# Mutational analysis of a minibinder against ribosomal protein uL5

The target was bacterial large ribosomal subunit protein uL5.

Target sequence: MVTQYIPLKEKYEKEVVPKLMKEFNYRNINQVPRIEKIVINMGIGEGSRNADLLNKHLKELAAITGQKPVITKAKKSISNFKIRKGMNVGLKVTLRGLRMWNFLYKIANIVLPKVRDFRGLNPNSFDGHGNYSFGLTEQFVFPEITPDQSPKTQGMDIVIVTTAKTDAEAFKLLEFLGFPFKR

Starting binder sequence: GQRERELIADYRQLVAAKAALRRAYLRRRAEYRADGSDEAKEGLIDQLVLYNNLRTWYESRQATVAAMIRALQ

Predicted starting complex, target first:
């Protein structure tokens, strides 16, 4: 069950779309970039071999996102790194729709302000195709996680996938949505 | 002693492996960027996820080895 009102989605539709049309002189609304999905990944490291630890982090990520993650497996053997094809290497979840908007709101307004020594998101972390990625070093910045239930710190990597054709358009999309970039 | 020297060597090897992983990822990223197709965009996201998982693997091991070295000092 998703909520009927998501403030960040409304902000996108009412405020961000007009600003982007003015900023980039789009001819029609179909040209305006959108957030397509969020791909969240927990690289578990050596702990991926411990089924109890892996399941614990799976439950944490499920609580954070509202969606059950999948276990990611190595697709090729990398012998000098002791990684074999099929070995568990982490957890991944892909968020779309209202769960995506909920998560974006939480990141911008709750999580990022709690990050220790946060000085802004790095504007150079776009991939050349309008996708943005950043990392969090500890899951405790999320309100769903209590330190008593999860004493081990576990970071994650977040990829915001957009329909923007250029990084400049994606940057303004995220900036207008309220994401705090470094000056 | 000998144990400390082995751990320091392991640590240096992990740093080098992590650097090599980053170079391979950047090369793969450049290949996907030059393609420009929607399929290449999905491939780039997949490569980023893979890179982050493997980087985390090395960083986890690196932290473990560093803690072992500190315990011997």
């Amino acid at each position: 069950m998703v909520t009927q009102y998501i403030p960040l989605k409304e902000k996108y539709e009412k405020e961000v779309v007009p600003k982007l049309m003015k900023e980039f002189n789009y001819r029609n609304i179909n040209q305006v970039p959108r957030i397509e999905k969020i791909v969240i990944n927990m690289g578990i490291g050596e702990g991926s071999r411990n089924a109890d630890l892996l399941n614990k982090h799976l439950k944490e990520l499920a609580a954070i996102t509202g969606q059950k993650p999948v276990i990611t497996k190595a697709k090729k053997s990398i012998s000098n790194f002791k990684i074999r094809k099929g070995m568990n290497v982490g957890l991944k979840v892909t968020l779309r729709g209202l769960r995506m908007w909920n998560f974006l709101y939480k990141i911008a307004n709750i999580v990022l302000p709690k990050v220790r020594d946060f000085r802004g998101l790095n504007p150079n972390s776009f991939d050349g195709h309008g996708n943005y990625s950043f990392g969090l070093t500890e899951q405790f910045v999320f309100p769903e996680i209590t330190p008593d239930q999860s004493p081990k710190t576990q970071g994650m990597d977040i990829v915001i996938v957009t329909t923007a054709k250029t990084d400049a358009e994606a940057f303004k999309l995220l900036e207008f949505l309220g994401f705090p970039f470094k000056r | 002693g000998q144990r400390e020297r082995e751990l320091i060597a392991d640590y240096r090897q992990l740093v080098a492996a992590k650097a090599a992983l980053r170079r391979a990822y950047l090369r793969r990223r450049a290949e996907y960027r030059a393609d420009g197709s929607d399929e290449a965009k999905e491939g780039l996201i997949d490569q980023l996820v893979l890179y982050n998982n493997l980087r985390t693997w090395y960083e986890s091991r690196q932290a473990t080895v560093a803690a072992m070295i500190r315990a011997l000092q």

All complexes were modeled, and every binding outcome was predicted from them rather than measured.

## 1. A19R

Binder Ala19, in helix 1, had no consistent contact with the target. Following A19R, the complex was predicted to be about as stable as with the starting design, which remained the current lead. Arg19 also found no lasting partner, probably explaining the indifference.

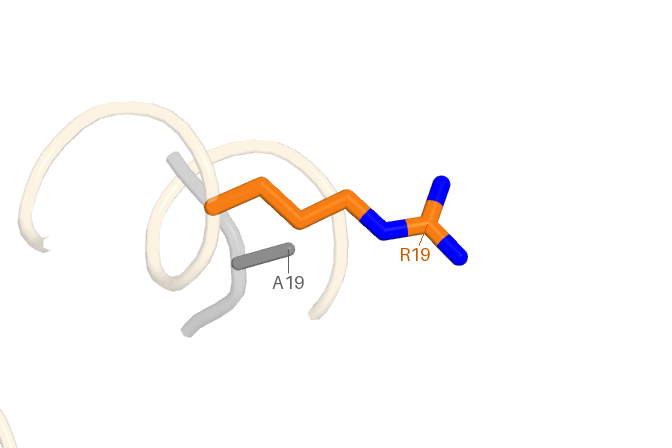
A19R, with the old side chain in gray and the new in orange; target residues, blue in other close-ups, were too distant to draw. The close-ups each come from a single predicted structure, whose polar contacts are dashed; the text goes by what most predictions agree on, which may be fewer bonds.

## 2. N53T

Binder Asn53, in helix 2, hydrogen-bonded to target Asn41 and Thr72 and lay against Val89. The N53T mutant was predicted to engage the target about as strongly as the current lead did, and was not kept. Thr53 retained only the bond to Asn41, while contacts elsewhere were both gained and lost. A small polar side chain apparently sufficed here.

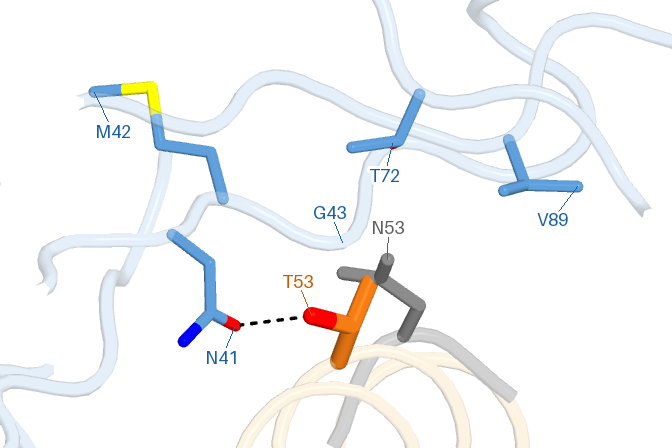
N53T with target Asn41, Thr72 and Val89.

## 3. G36N

Gly36, in the binder's loop, grazed target His129. The computed verdict on G36N was beneficial, and the mutant became the current lead. Asn36 was just as peripheral, but binder Asp35 and Lys41 gained contacts with His129, and binder Arg61 with target Lys82. Binder Asn53 and Arg55 lost their bonds to target Thr72 and Asp157, respectively. The new residue's own contacts did not explain the gain.

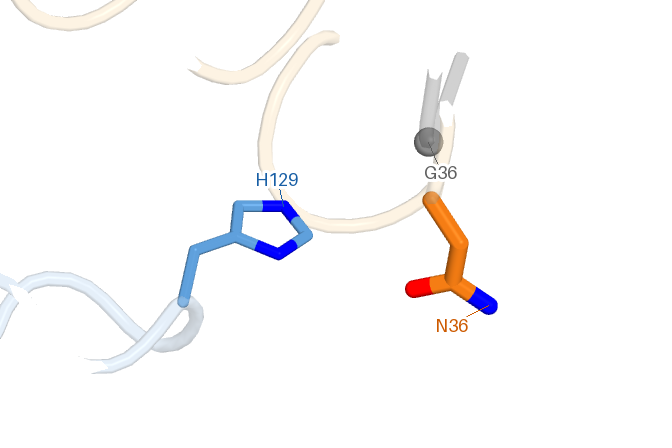
G36N with target His129.

## 4. D35F

Binder Asp35, also in the loop, hydrogen-bonded through its backbone to target His129. D35F seemed to hurt predicted binding severely and was discarded. The mutant could not be placed reliably on the target, so its contacts were unknown. A bulky aromatic ring may have disfavored the loop shape that presented the backbone to His129.

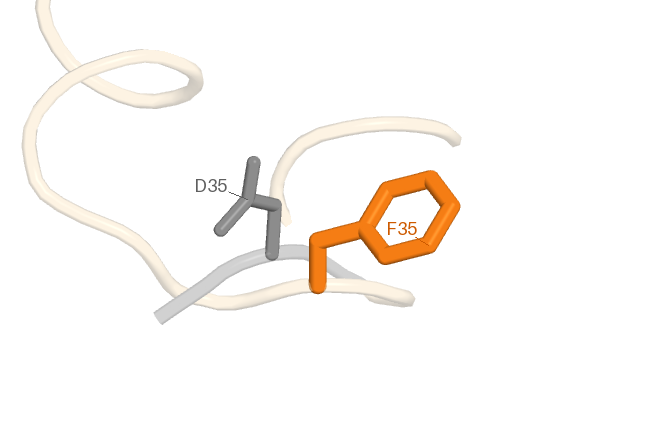
D35F laid onto the earlier design's pose, with no target residue near enough to draw.

## 5. L48R

Binder Leu48, in helix 2, made only glancing contact with target Ser133 and Val159. Modeling suggested that, upon L48R, the binder gained affinity for the target, and the mutation was carried forward. Arg48 lay against Ser133 and target Asp157, hydrogen-bonding to the former and forming a salt bridge with the latter. Binder Asn53 also regained its bond to target Thr72. The long, positive side chain probably suited these polar strand residues, with which leucine's hydrocarbon could not bond.

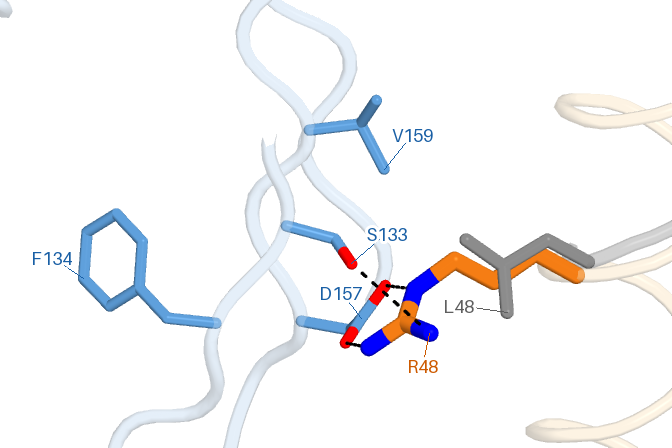
L48R with target Ser133, Asp157 and Val159.

## 6. Y32L

Binder Tyr32, in helix 1, formed a backbone hydrogen bond to target His129. In summary, Y32L was a predicted improvement and gave the new current lead. Leu32 only brushed His129, while binder Trp57 and Arg61 lost contact with target Val89 and Lys82, respectively. These changes did not account for the benefit, although leucine's greater preference for helices might have contributed.

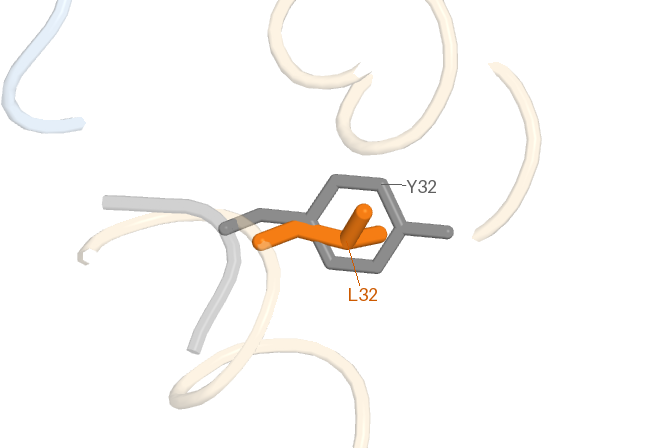
Y32L, with no target residue within drawing range.

## 7. N53R

In the current lead, binder Asn53 hydrogen-bonded to target Asn41 and Thr72 and rested on Val89. Following N53R, the modeled complex was far less stable, and asparagine was retained. The binder adopted a different pose, in which Arg53 had no persistent partner. Since threonine had been tolerated, arginine's size or charge probably did not fit this closely packed polar site.

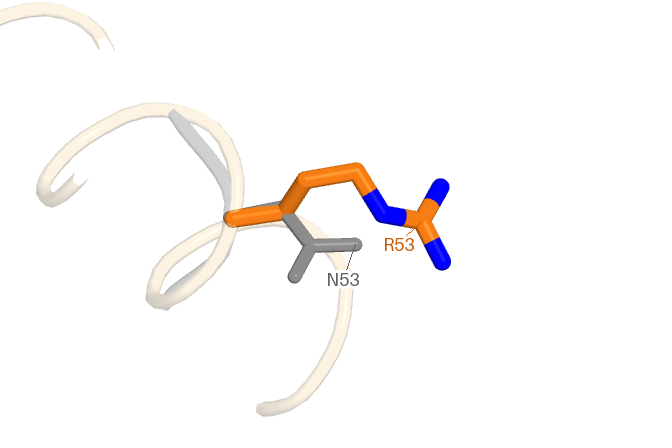
N53R with the old binder laid onto the new pose and no target residue near enough to draw.

## 8. Q13R

Binder Gln13, in helix 1, leaned on target Phe81. In the models, the Q13R mutant engaged the target about as strongly as the current lead did, and it was set aside. Arg13 only skimmed Phe81, but binder Thr56 reached target Ile44, and binder Trp57 hydrogen-bonded to the Phe81 backbone. These changes may have offset one another.

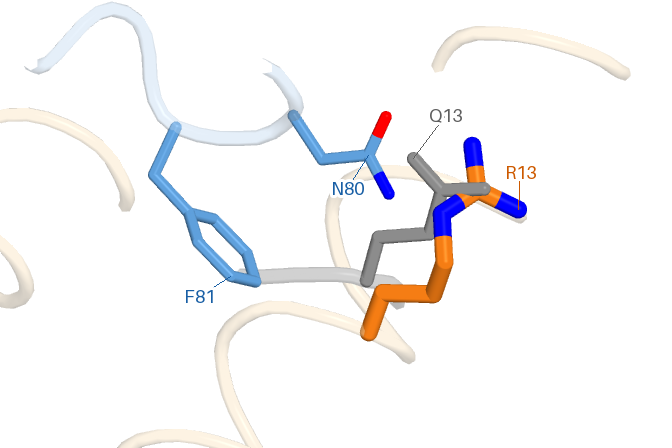
Q13R with target Asn80 and Phe81.

## 9. L50D

Binder Leu50, in helix 2, sat against Ile78 in a target loop. The L50D mutant was assessed as beneficial for predicted binding and became the current lead. Asp50 traded that hydrophobic contact for a salt bridge with target Lys75, and this charge pairing plausibly drove the gain. Binder Trp57 also gained contacts with target Phe81 and Val89, and binder Arg61 with target Lys82. Binder Lys41 and Ser60 lost theirs with target Thr162 and Gly45, respectively.

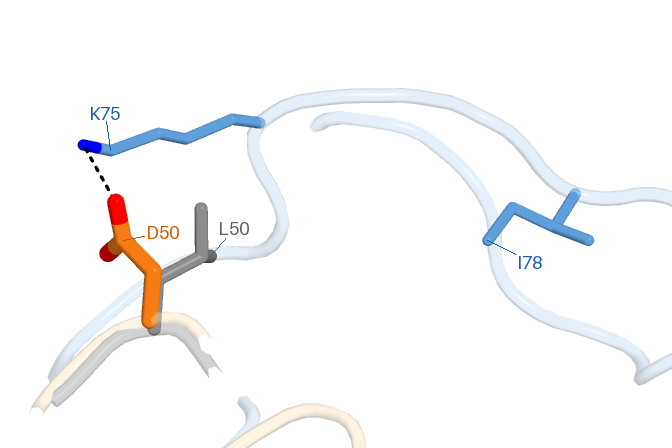
L50D with target Lys75 and Ile78.

## 10. Q2E

Binder Gln2, at the start of helix 1, had no regular partner on the target. Q2E seemed not to matter for predicted binding and was not adopted. Glu2 likewise stayed out of the interface, where its charge presumably had little influence.

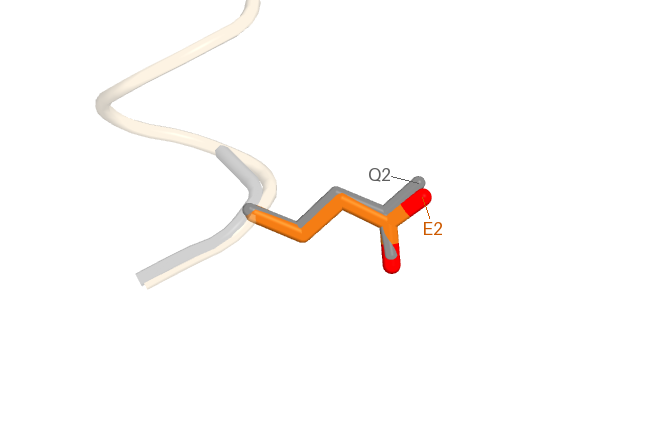
Q2E, with no target residue close enough to show.

## 11. N36H

Binder Asn36 lightly touched target His129 from the loop. Modeling suggested that, upon N36H, the binder roughly retained its affinity, and the current lead was unchanged. His36 made similarly slight contact, and binder Lys41 recovered a hydrogen bond to the backbone of target Thr162 without evident benefit. The side chain at position 36 appeared to contribute little directly.

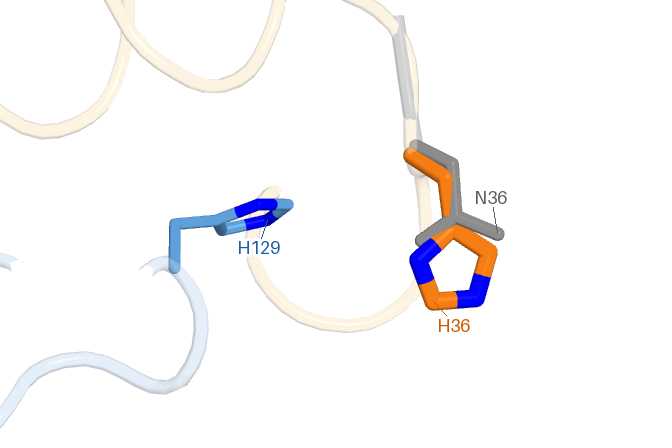
N36H with target His129.

## 12. K41L

Binder Lys41, in helix 2, lay alongside target His129. K41L amounted to a predicted setback, so lysine stayed. Leu41 made only marginal contact with target His129 and Asn131. The shorter, branched, nonpolar side chain probably matched this polar loop less well than a long, flexible lysine did.

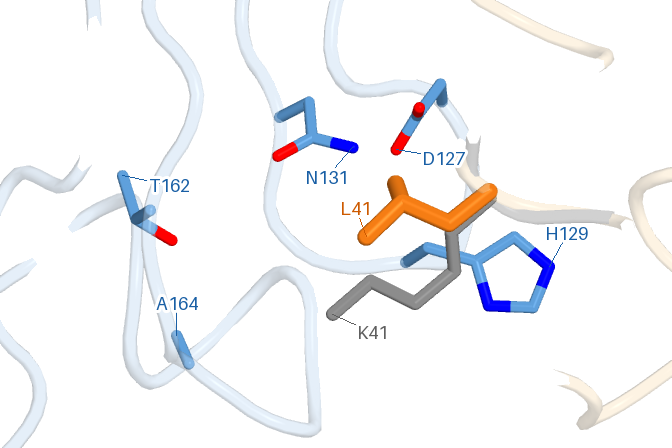
K41L with target Asp127, His129, Asn131 and Thr162.

## 13. N36G

N36G restored the starting glycine in place of binder Asn36, which grazed target His129. Following this reversion, the complex was predicted to be about equally stable, and the current lead kept asparagine. Gly36 touched His129 just as faintly. The earlier advantage of asparagine may therefore have depended on the sequence background, which had since changed.

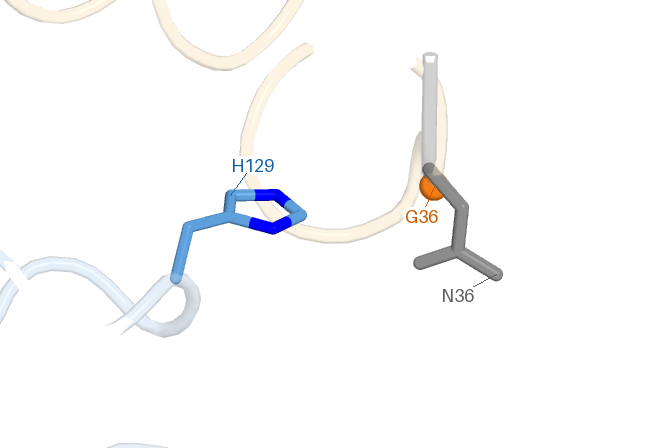
N36G with target His129.

## 14. N52K

Binder Asn52, in helix 2, rested against target Asp157 and hydrogen-bonded to it. The N52K mutant was computed to engage the target about as strongly as the current lead did, and was not taken forward. Lys52 replaced the hydrogen bond with a salt bridge. Because binder Arg48 already paired with Asp157, further positive charge may have added little.

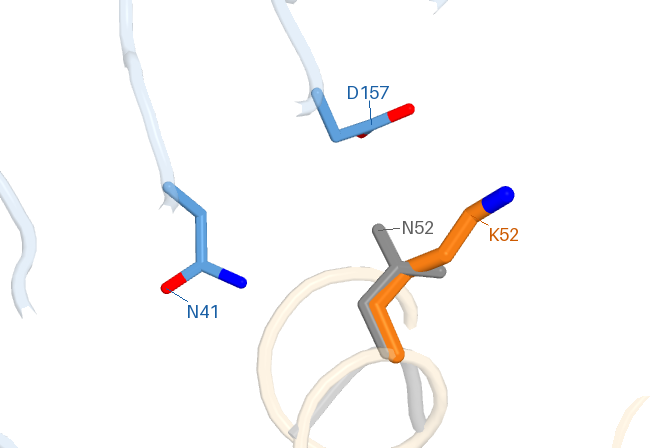
N52K with target Asn41 and Asp157.

## 15. E4R

Binder Glu4, early in helix 1, made no sustained contact with the target. The computed verdict on E4R was inconsequential, and the current lead stood. Although binder Lys41 regained its bond to the backbone of target Thr162, Arg4 remained outside the interface, which probably explained why charge reversal was tolerated.

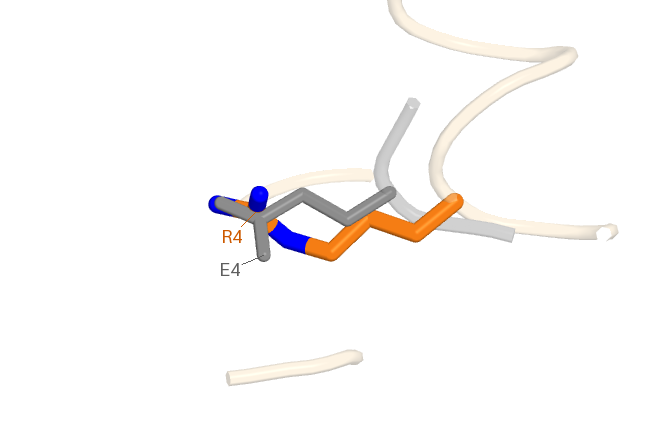
E4R, with no target residue near enough to draw.

## Final design and target preferences

The best design combined Y32L+G36N+L48R+L50D. It was predicted to bind far better than the starting design, and its interface was modeled with confidence.

Final binder sequence: GQRERELIADYRQLVAAKAALRRAYLRRRAELRADNSDEAKEGLIDQRVDYNNLRTWYESRQATVAAMIRALQ

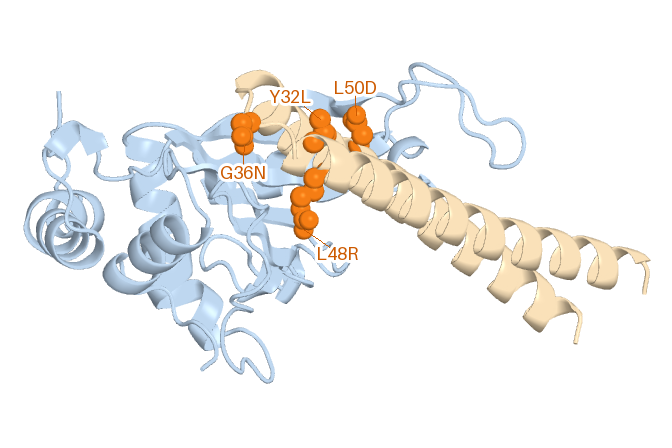
The final complex, with the target in pale blue, the binder in pale orange and side chains differing from the start as orange spheres.

The predictions favored complementary charges along binder helix 2: a long, basic residue at position 48 for target Asp157 and Ser133, and an acidic one at 50 for target Lys75. Position 53 suited a small polar side chain facing target Asn41, while 52 accepted asparagine or lysine. Near target His129, the models preferred binder Leu32, Asp35 and Lys41, with no consistent preference at 36.

Nonpolar contacts also carried the modeled interface, although these were not tested by mutation. Binder Leu14, Ala17 and Tyr58 gathered around target Phe81, binder Ile45 covered target Val39 and Val161, and binder Trp57 lay among target Gly45, Glu46, Arg49, Ile83 and Val89.

The predictions argued strongly against arginine at binder position 53 and phenylalanine at 35, and less strongly against leucine at 41. The substitutions tried at 2, 4, 13 and 19 offered no predicted advantage.